User: An aspartate in one of the target's helices, facing a pair of binder arginines, is the most distinctive residue of this site. The target is a putative RNA-binding Zn ribbon-like protein from Saccharothrix, possibly just one domain of it, and the binder is a nanobody.

Target sequence: MTRPGLDLVATVRSRLGGVPCDGVTTPDTLAAWLSAQGHTVAERPDEAHVREFRALREAAYRLLGAAVDGTTPARVDVDLVNRCARQPAPAVVLSPDLAAVRERPTVAQVLGVLARDVVDLLTGPDRDRLHQCEAEVCGSYFVDTSRAGRRRWCSSATCGNRVRVAAHRSRA

Starting nanobody: QVQLQESGGGLVQAGGSLRLSCAASGSTERIYRMGWYRQAPGKQREFVAISRPGGTELAGSVKGRFTISRDNAKNTVYLQMNSLEPEDTAVYYCNVRFNARQYWGQGTQVTVSA

How do the two fit together?

Expert: All structures and outcomes here are computed, so experiments might show something different. Numbering runs sequentially along each chain and follows no antibody scheme.

That aspartate, Asp69, forms salt bridges with the binder's Arg52 and Arg97. The nanobody also meets an acidic target loop carrying Glu134 and Glu136, and a basic one carrying Arg150 and Arg152. Each trial mutates the best design so far, called the parent, and is compared with it.

User: What happens with binder Pro53 to Gly and Phe98 to Tyr? Pro53, in CDR2, rests against the target's Glu136, while Phe98, in CDR3, only grazes Glu134 and Arg152.

Expert: The pair is computed to be unfavorable, and no reliable binding arrangement emerges. Glycine may loosen a loop that proline holds in shape, but the two effects cannot be separated.

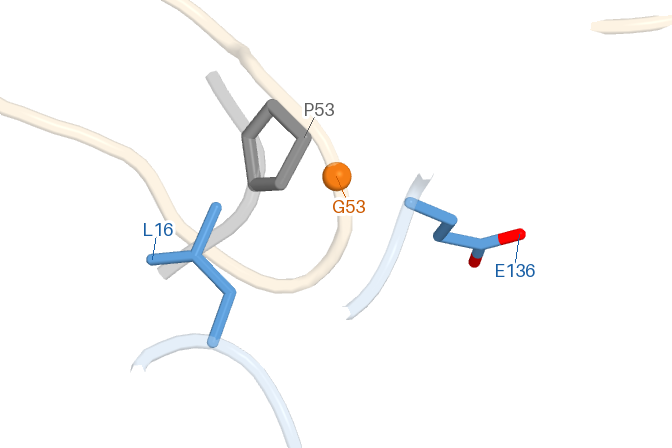
Binder Pro53 to Gly near Leu16 and Glu136, with the old side chain in gray, the new in orange and target residues in blue. In every panel, a dashed line is a polar contact in that particular model; a bond that most other predictions lack is treated as absent in the text.

User: How about Glu57 to Tyr with Ala100 to Glu? In CDR2, Glu57 lies against the target's Thr71. In CDR3, Ala100 touches Arg150 and hydrogen bonds through its backbone to Glu134.

Expert: This combination is computed to be strongly unfavorable, with no trustworthy pose. A glutamate at 100 could pair with Arg150, but it would also bring negative charge toward Glu134. The bulky tyrosine could equally be responsible.

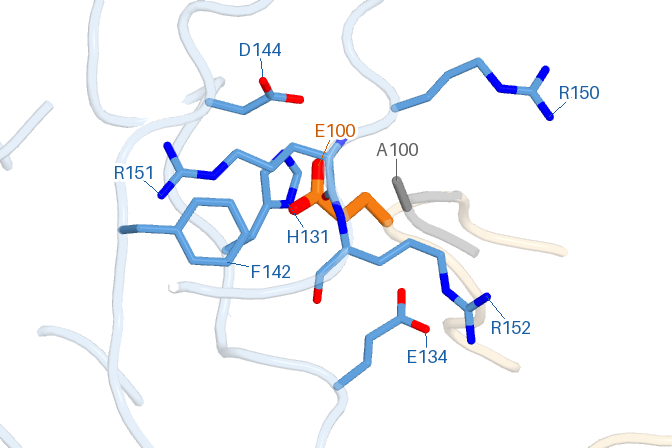
Binder Ala100 to Glu, overlaid on the parent's pose, near target Glu134, Arg150 and Arg152.

User: Take Gly54 to Arg with Phe98 to Leu. Gly54, in CDR2, just brushes the target's Leu16, and Phe98 has its faint contacts with Glu134 and Arg152.

Expert: Together they are computed to be unfavorable, and the binder's placement becomes uncertain. Arginine might crowd the CDR2 turn, or leucine might be a poor substitute for the ring.

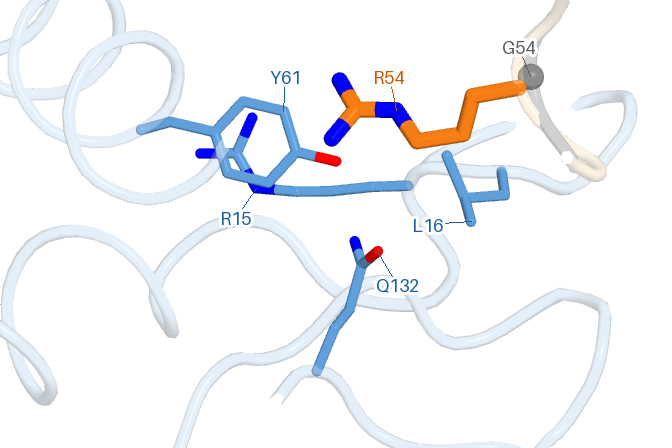
Binder Gly54 to Arg, overlaid on the parent's pose, near target Arg15, Leu16, Tyr61 and Gln132.

User: What of Tyr32 to Lys and Asn99 to His? Tyr32, in CDR1, leans on the target's Glu136 and hydrogen bonds to it. Asn99, in CDR3, contacts Arg152 and makes a backbone hydrogen bond to Glu134.

Expert: The result is computed to be about neutral, so the parent stays. The nanobody docks differently, however. Lys32 sits against the target's Gly70 and hydrogen bonds to its backbone, while His99 meets Thr71. One set of contacts seems to be traded for a comparable one, which says little about how either residue suits the original pose.

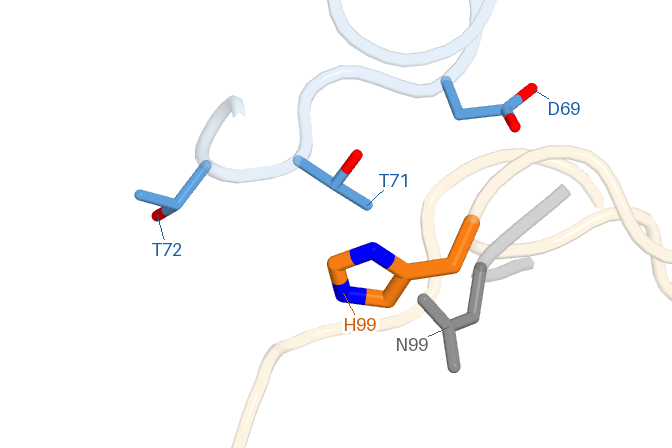
Binder Asn99 to His, with the parent overlaid on the new pose, near target Asp69, Thr71 and Thr72.

User: Gly55, in the binder's CDR2, has no lasting contact with the target. What does Gly55 to Ser do?

Expert: It is computed to be unfavorable, leaving no dependable pose. Contacts do not explain this. Glycine can take backbone angles that strain other residues, and the turn may rely on that.

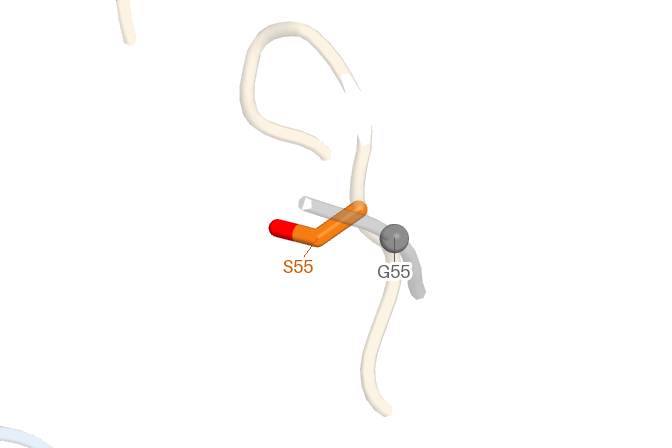
Binder Gly55 to Ser, with no target residue close enough to be drawn.

User: And Arg30 to Glu? This CDR1 arginine also lacks a consistent target contact.

Expert: The charge reversal is computed to be very unfavorable, and the binder finds no clear placement. No lost contact accounts for it. One possibility is repulsion from the target's nearby Glu136, since charges act beyond touching distance.

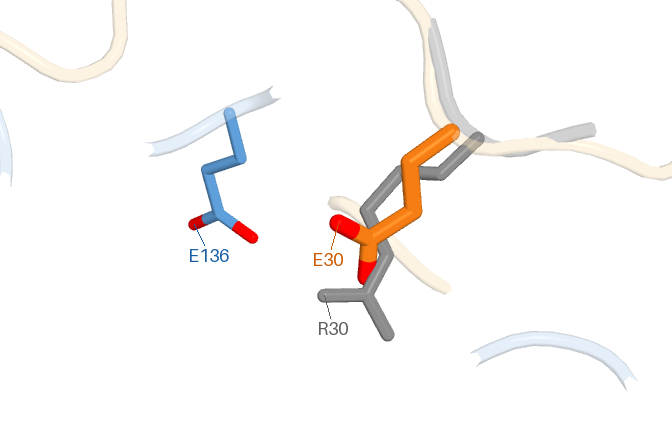
Binder Arg30 to Glu, overlaid on the parent's pose, near target Glu136.

User: Consider Pro53 to Asp with Arg97 to Leu. Pro53 contacts the target's Glu136. Arg97, in CDR3, lies against Val68 and Asp69, hydrogen bonding to the backbone of the first and forming a salt bridge with the second.

Expert: These mutations are computed to be unfavorable, with no settled pose. Leucine cannot make either of arginine's polar interactions, and aspartate would put an acid beside Glu136. Either could contribute.

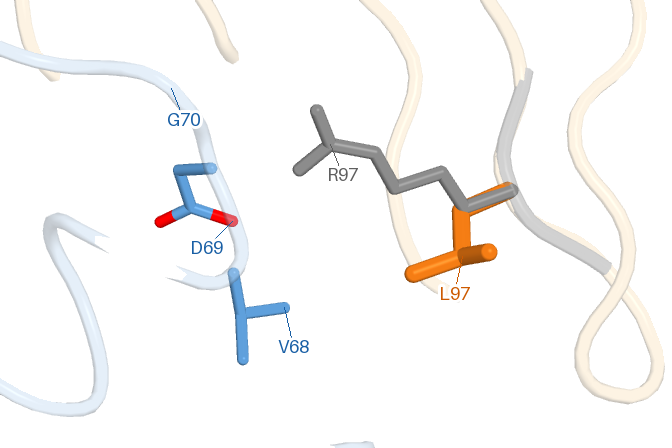
Binder Arg97 to Leu, overlaid on the parent's pose, near target Val68, Asp69 and Gly70.

User: What if the only mutation is Glu57 to Leu, at the binder position resting on Thr71?

Expert: That is computed to be unfavorable, and the docking is unreliable. Leucine could in principle lie against threonine too, so the contact offers little explanation. This position may prefer a polar side chain, which would also fit the earlier trial containing tyrosine.

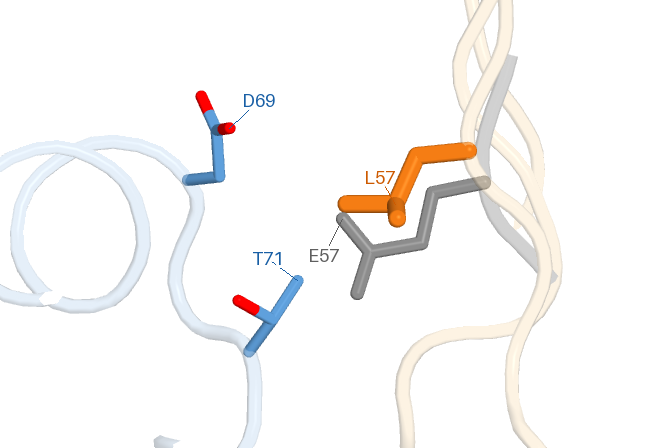
Binder Glu57 to Leu near target Asp69 and Thr71.

User: How does Arg97 to Thr fare, given that arginine's contacts with the target's Val68 and Asp69?

Expert: On its own, it is computed to be strongly unfavorable, and no credible pose remains. Threonine is polar, but short and uncharged. Arginine's reach and positive charge probably both matter, and the leucine tried earlier lacks them as well.

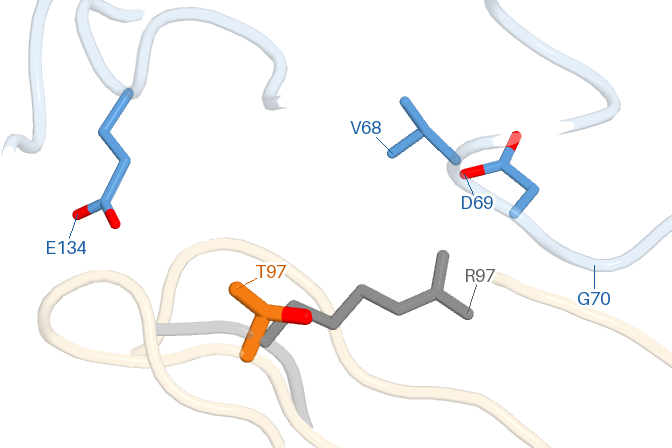
Binder Arg97 to Thr near target Val68, Asp69, Gly70 and Glu134.

User: What about Phe98 to Ala, where the binder's ring hardly reaches Glu134 and Arg152?

Expert: Removing the ring is computed to be unfavorable, and leaves the pose in doubt. Such light contacts hardly explain the loss, so the ring may also support the shape of CDR3.

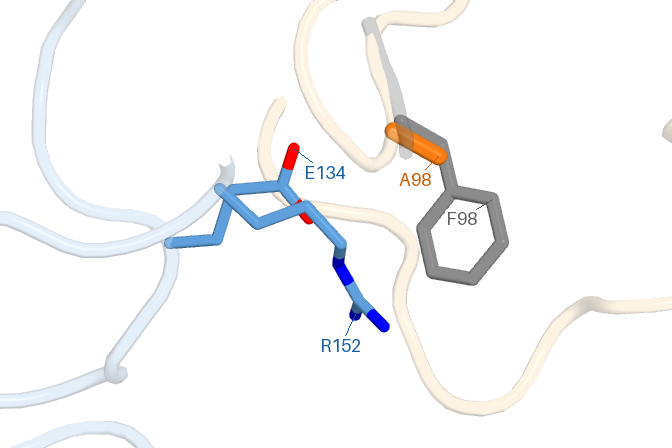
Binder Phe98 to Ala, overlaid on the parent's pose, near target Glu134 and Arg152.

User: And Phe98 to Leu by itself, at that same spot beside Glu134 and Arg152?

Expert: Leucine, too, is computed to be unfavorable, without a well-defined pose. Hydrophobic bulk appears insufficient, and a flat aromatic ring may be what fits. This mutation could also account for the earlier result with Gly54 to Arg, leaving that arginine's effect unknown.

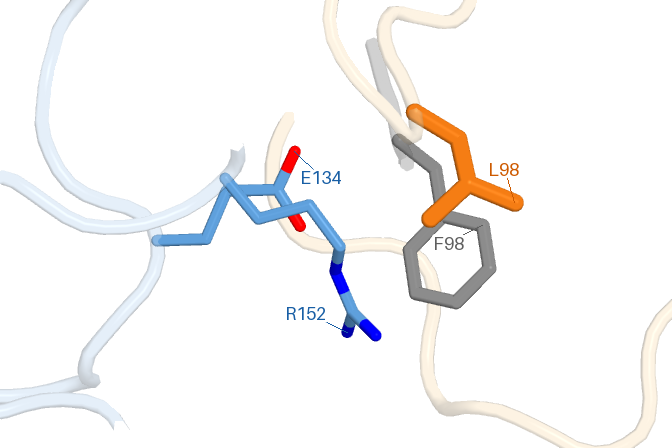
Binder Phe98 to Leu near target Glu134 and Arg152.

User: What does Asn99 to Gly do? The asparagine rests on the target's Arg152, with its backbone hydrogen bonded to Glu134.

Expert: This mutation is computed to be favorable, and the variant becomes the parent. The pose shifts, and Gly99's backbone now hydrogen bonds to both His131 and Glu134. Losing the side chain probably lets the loop bend or approach more closely.

Elsewhere, the binder's Arg30 gains a backbone hydrogen bond to Arg152, and Arg33 gains a salt bridge with Asp69. Tyr32 now lies against Glu134 instead of Glu136, while Glu57 leaves Thr71 and Arg97 no longer rests on Asp69. One small mutation rearranges contacts in all three CDRs.

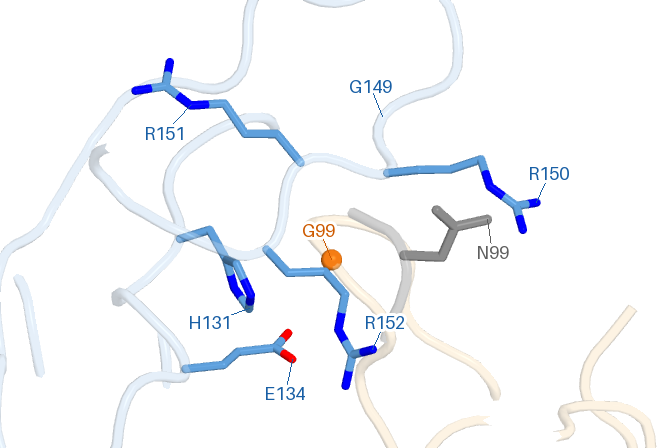
Binder Asn99 to Gly, with the earlier design overlaid on the new pose, near target His131, Glu134 and Arg152.

User: On this parent, what about Pro53 to Gly with Gly99 to Gln? Pro53 now touches the target's Glu134 and Glu136, and Gly99 has its backbone bonds to His131 and Glu134.

Expert: The pair is computed to be highly unfavorable, with no convincing pose. Glutamine may obstruct the close approach of CDR3, and losing proline may loosen CDR2. This trial cannot apportion the effect.

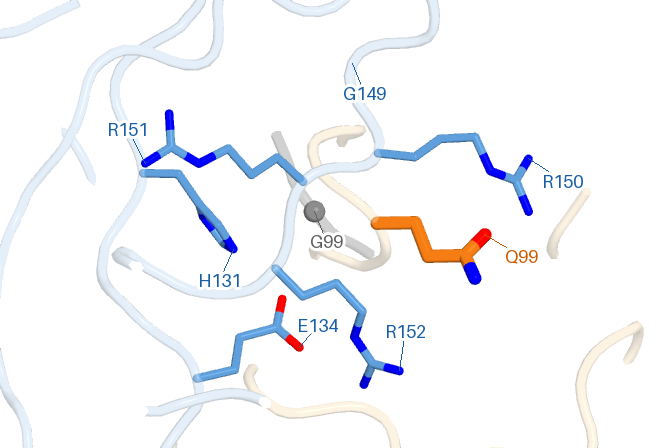
Binder Gly99 to Gln, overlaid on the parent's pose, near target His131, Glu134 and Arg150.

User: How do Pro53 to Gly and Phe98 to Tyr behave in the shifted pose? Pro53 lies on Glu134 and Glu136, and Phe98 now sits against the target's Arg150 and Arg152.

Expert: They are again computed to be unfavorable, though this time there is a pose to inspect. Tyr98 keeps both arginine contacts, whereas Gly53 loses the glutamates and only skims Leu16. That points toward the missing proline as the likelier cause, without proving it.

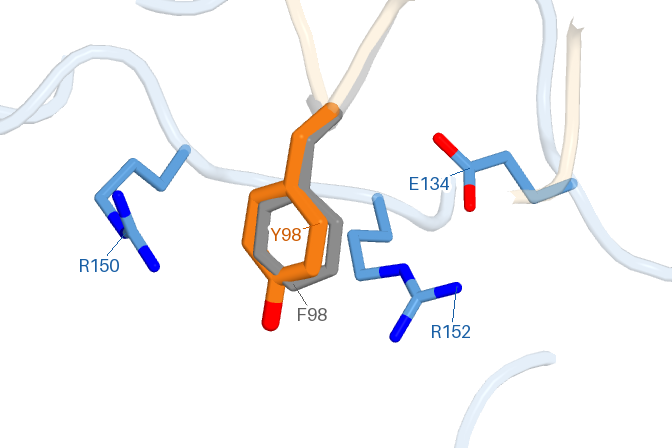
Binder Phe98 to Tyr near target Glu134, Arg150 and Arg152.

User: What about Arg52 to Lys with Phe98 to Tyr? Arg52, in CDR2, forms a salt bridge with the target's Asp69, and Phe98 rests on Arg150 and Arg152.

Expert: This pairing is computed to be strongly favorable, and both mutations are carried into a new parent. Lys52 keeps the salt bridge and Tyr98 keeps the arginine contacts, so the unchanged partners do not explain the size of the gain. Lysine's smaller tip may fit better at an aspartate shared with Arg33, and tyrosine's more polar ring may suit the arginines. Neither mutation is tested alone, so the credit belongs to the pair.

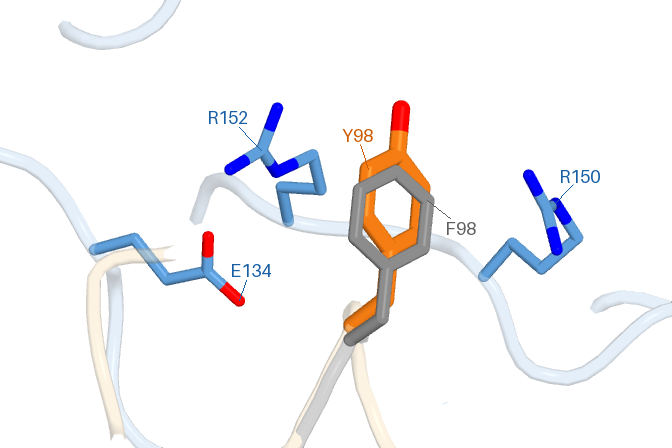
Binder Phe98 to Tyr, in the variant with Lys52, near target Glu134, Arg150 and Arg152.

User: And Gly99 to Gln alone, replacing the glycine whose backbone bonds to the target's His131 and Glu134?

Expert: It is computed to be very unfavorable, and no reliable pose survives. Here glutamine is the only difference, which supports the idea that the shifted pose leaves little room at 99. The asparagine and histidine seen earlier each sit in other poses.

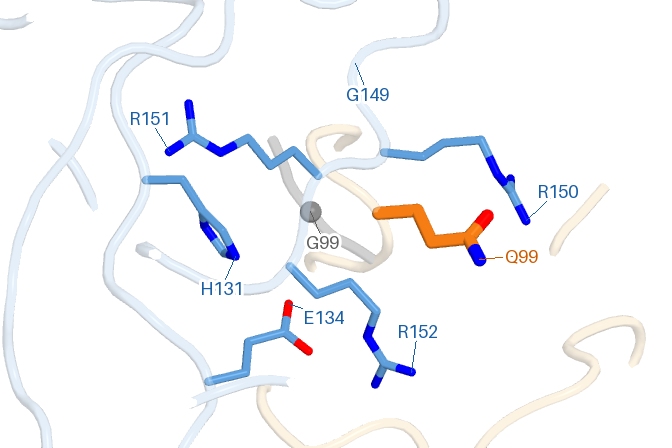
Binder Gly99 to Gln, overlaid on the parent's pose, near target His131, Glu134, Gly149 and Arg152.

User: Which design is best overall?

Expert: The one carrying Arg52 to Lys, Phe98 to Tyr and Asn99 to Gly. It is computed to be far more favorable than the start, though confidence in its interface is only moderate.

Final nanobody: QVQLQESGGGLVQAGGSLRLSCAASGSTERIYRMGWYRQAPGKQREFVAISKPGGTELAGSVKGRFTISRDNAKNTVYLQMNSLEPEDTAVYYCNVRYGARQYWGQGTQVTVSA

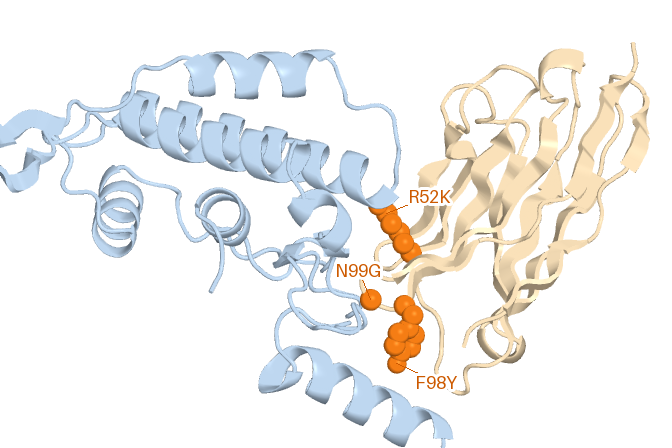
The whole final complex, with the target in pale blue, the binder in pale orange and the side chains that differ from the start as orange spheres.

User: So what does this target want from a binder?

Expert: The predictions favor positive charge around the target's Asp69, supplied by the binder's Arg33 and Lys52. Framework residues flank it, with Tyr37 bonding to the Asp69 backbone and Phe47 resting on Thr71. At the basic loop they favor an aromatic ring at binder position 98, against Arg150 and Arg152, ideally tyrosine accompanied by Lys52. The binder's Glu29 adds a salt bridge to Arg152.

In CDR3, they favor glycine at 99, whose backbone meets His131 and Glu134, and arginine at 97, which ends up hydrogen bonded to His131 and the Leu130 backbone. The backbones of the binder's Ala100 and Arg101 bond to Gly149.

They argue against glutamine at 99, alanine or leucine at 98, threonine at 97, glutamate at 30, serine at 55 and leucine at 57, although all but the first are tested only before the pose shifts. Pro53, lying against Glu134, also seems worth keeping, though it is never mutated alone.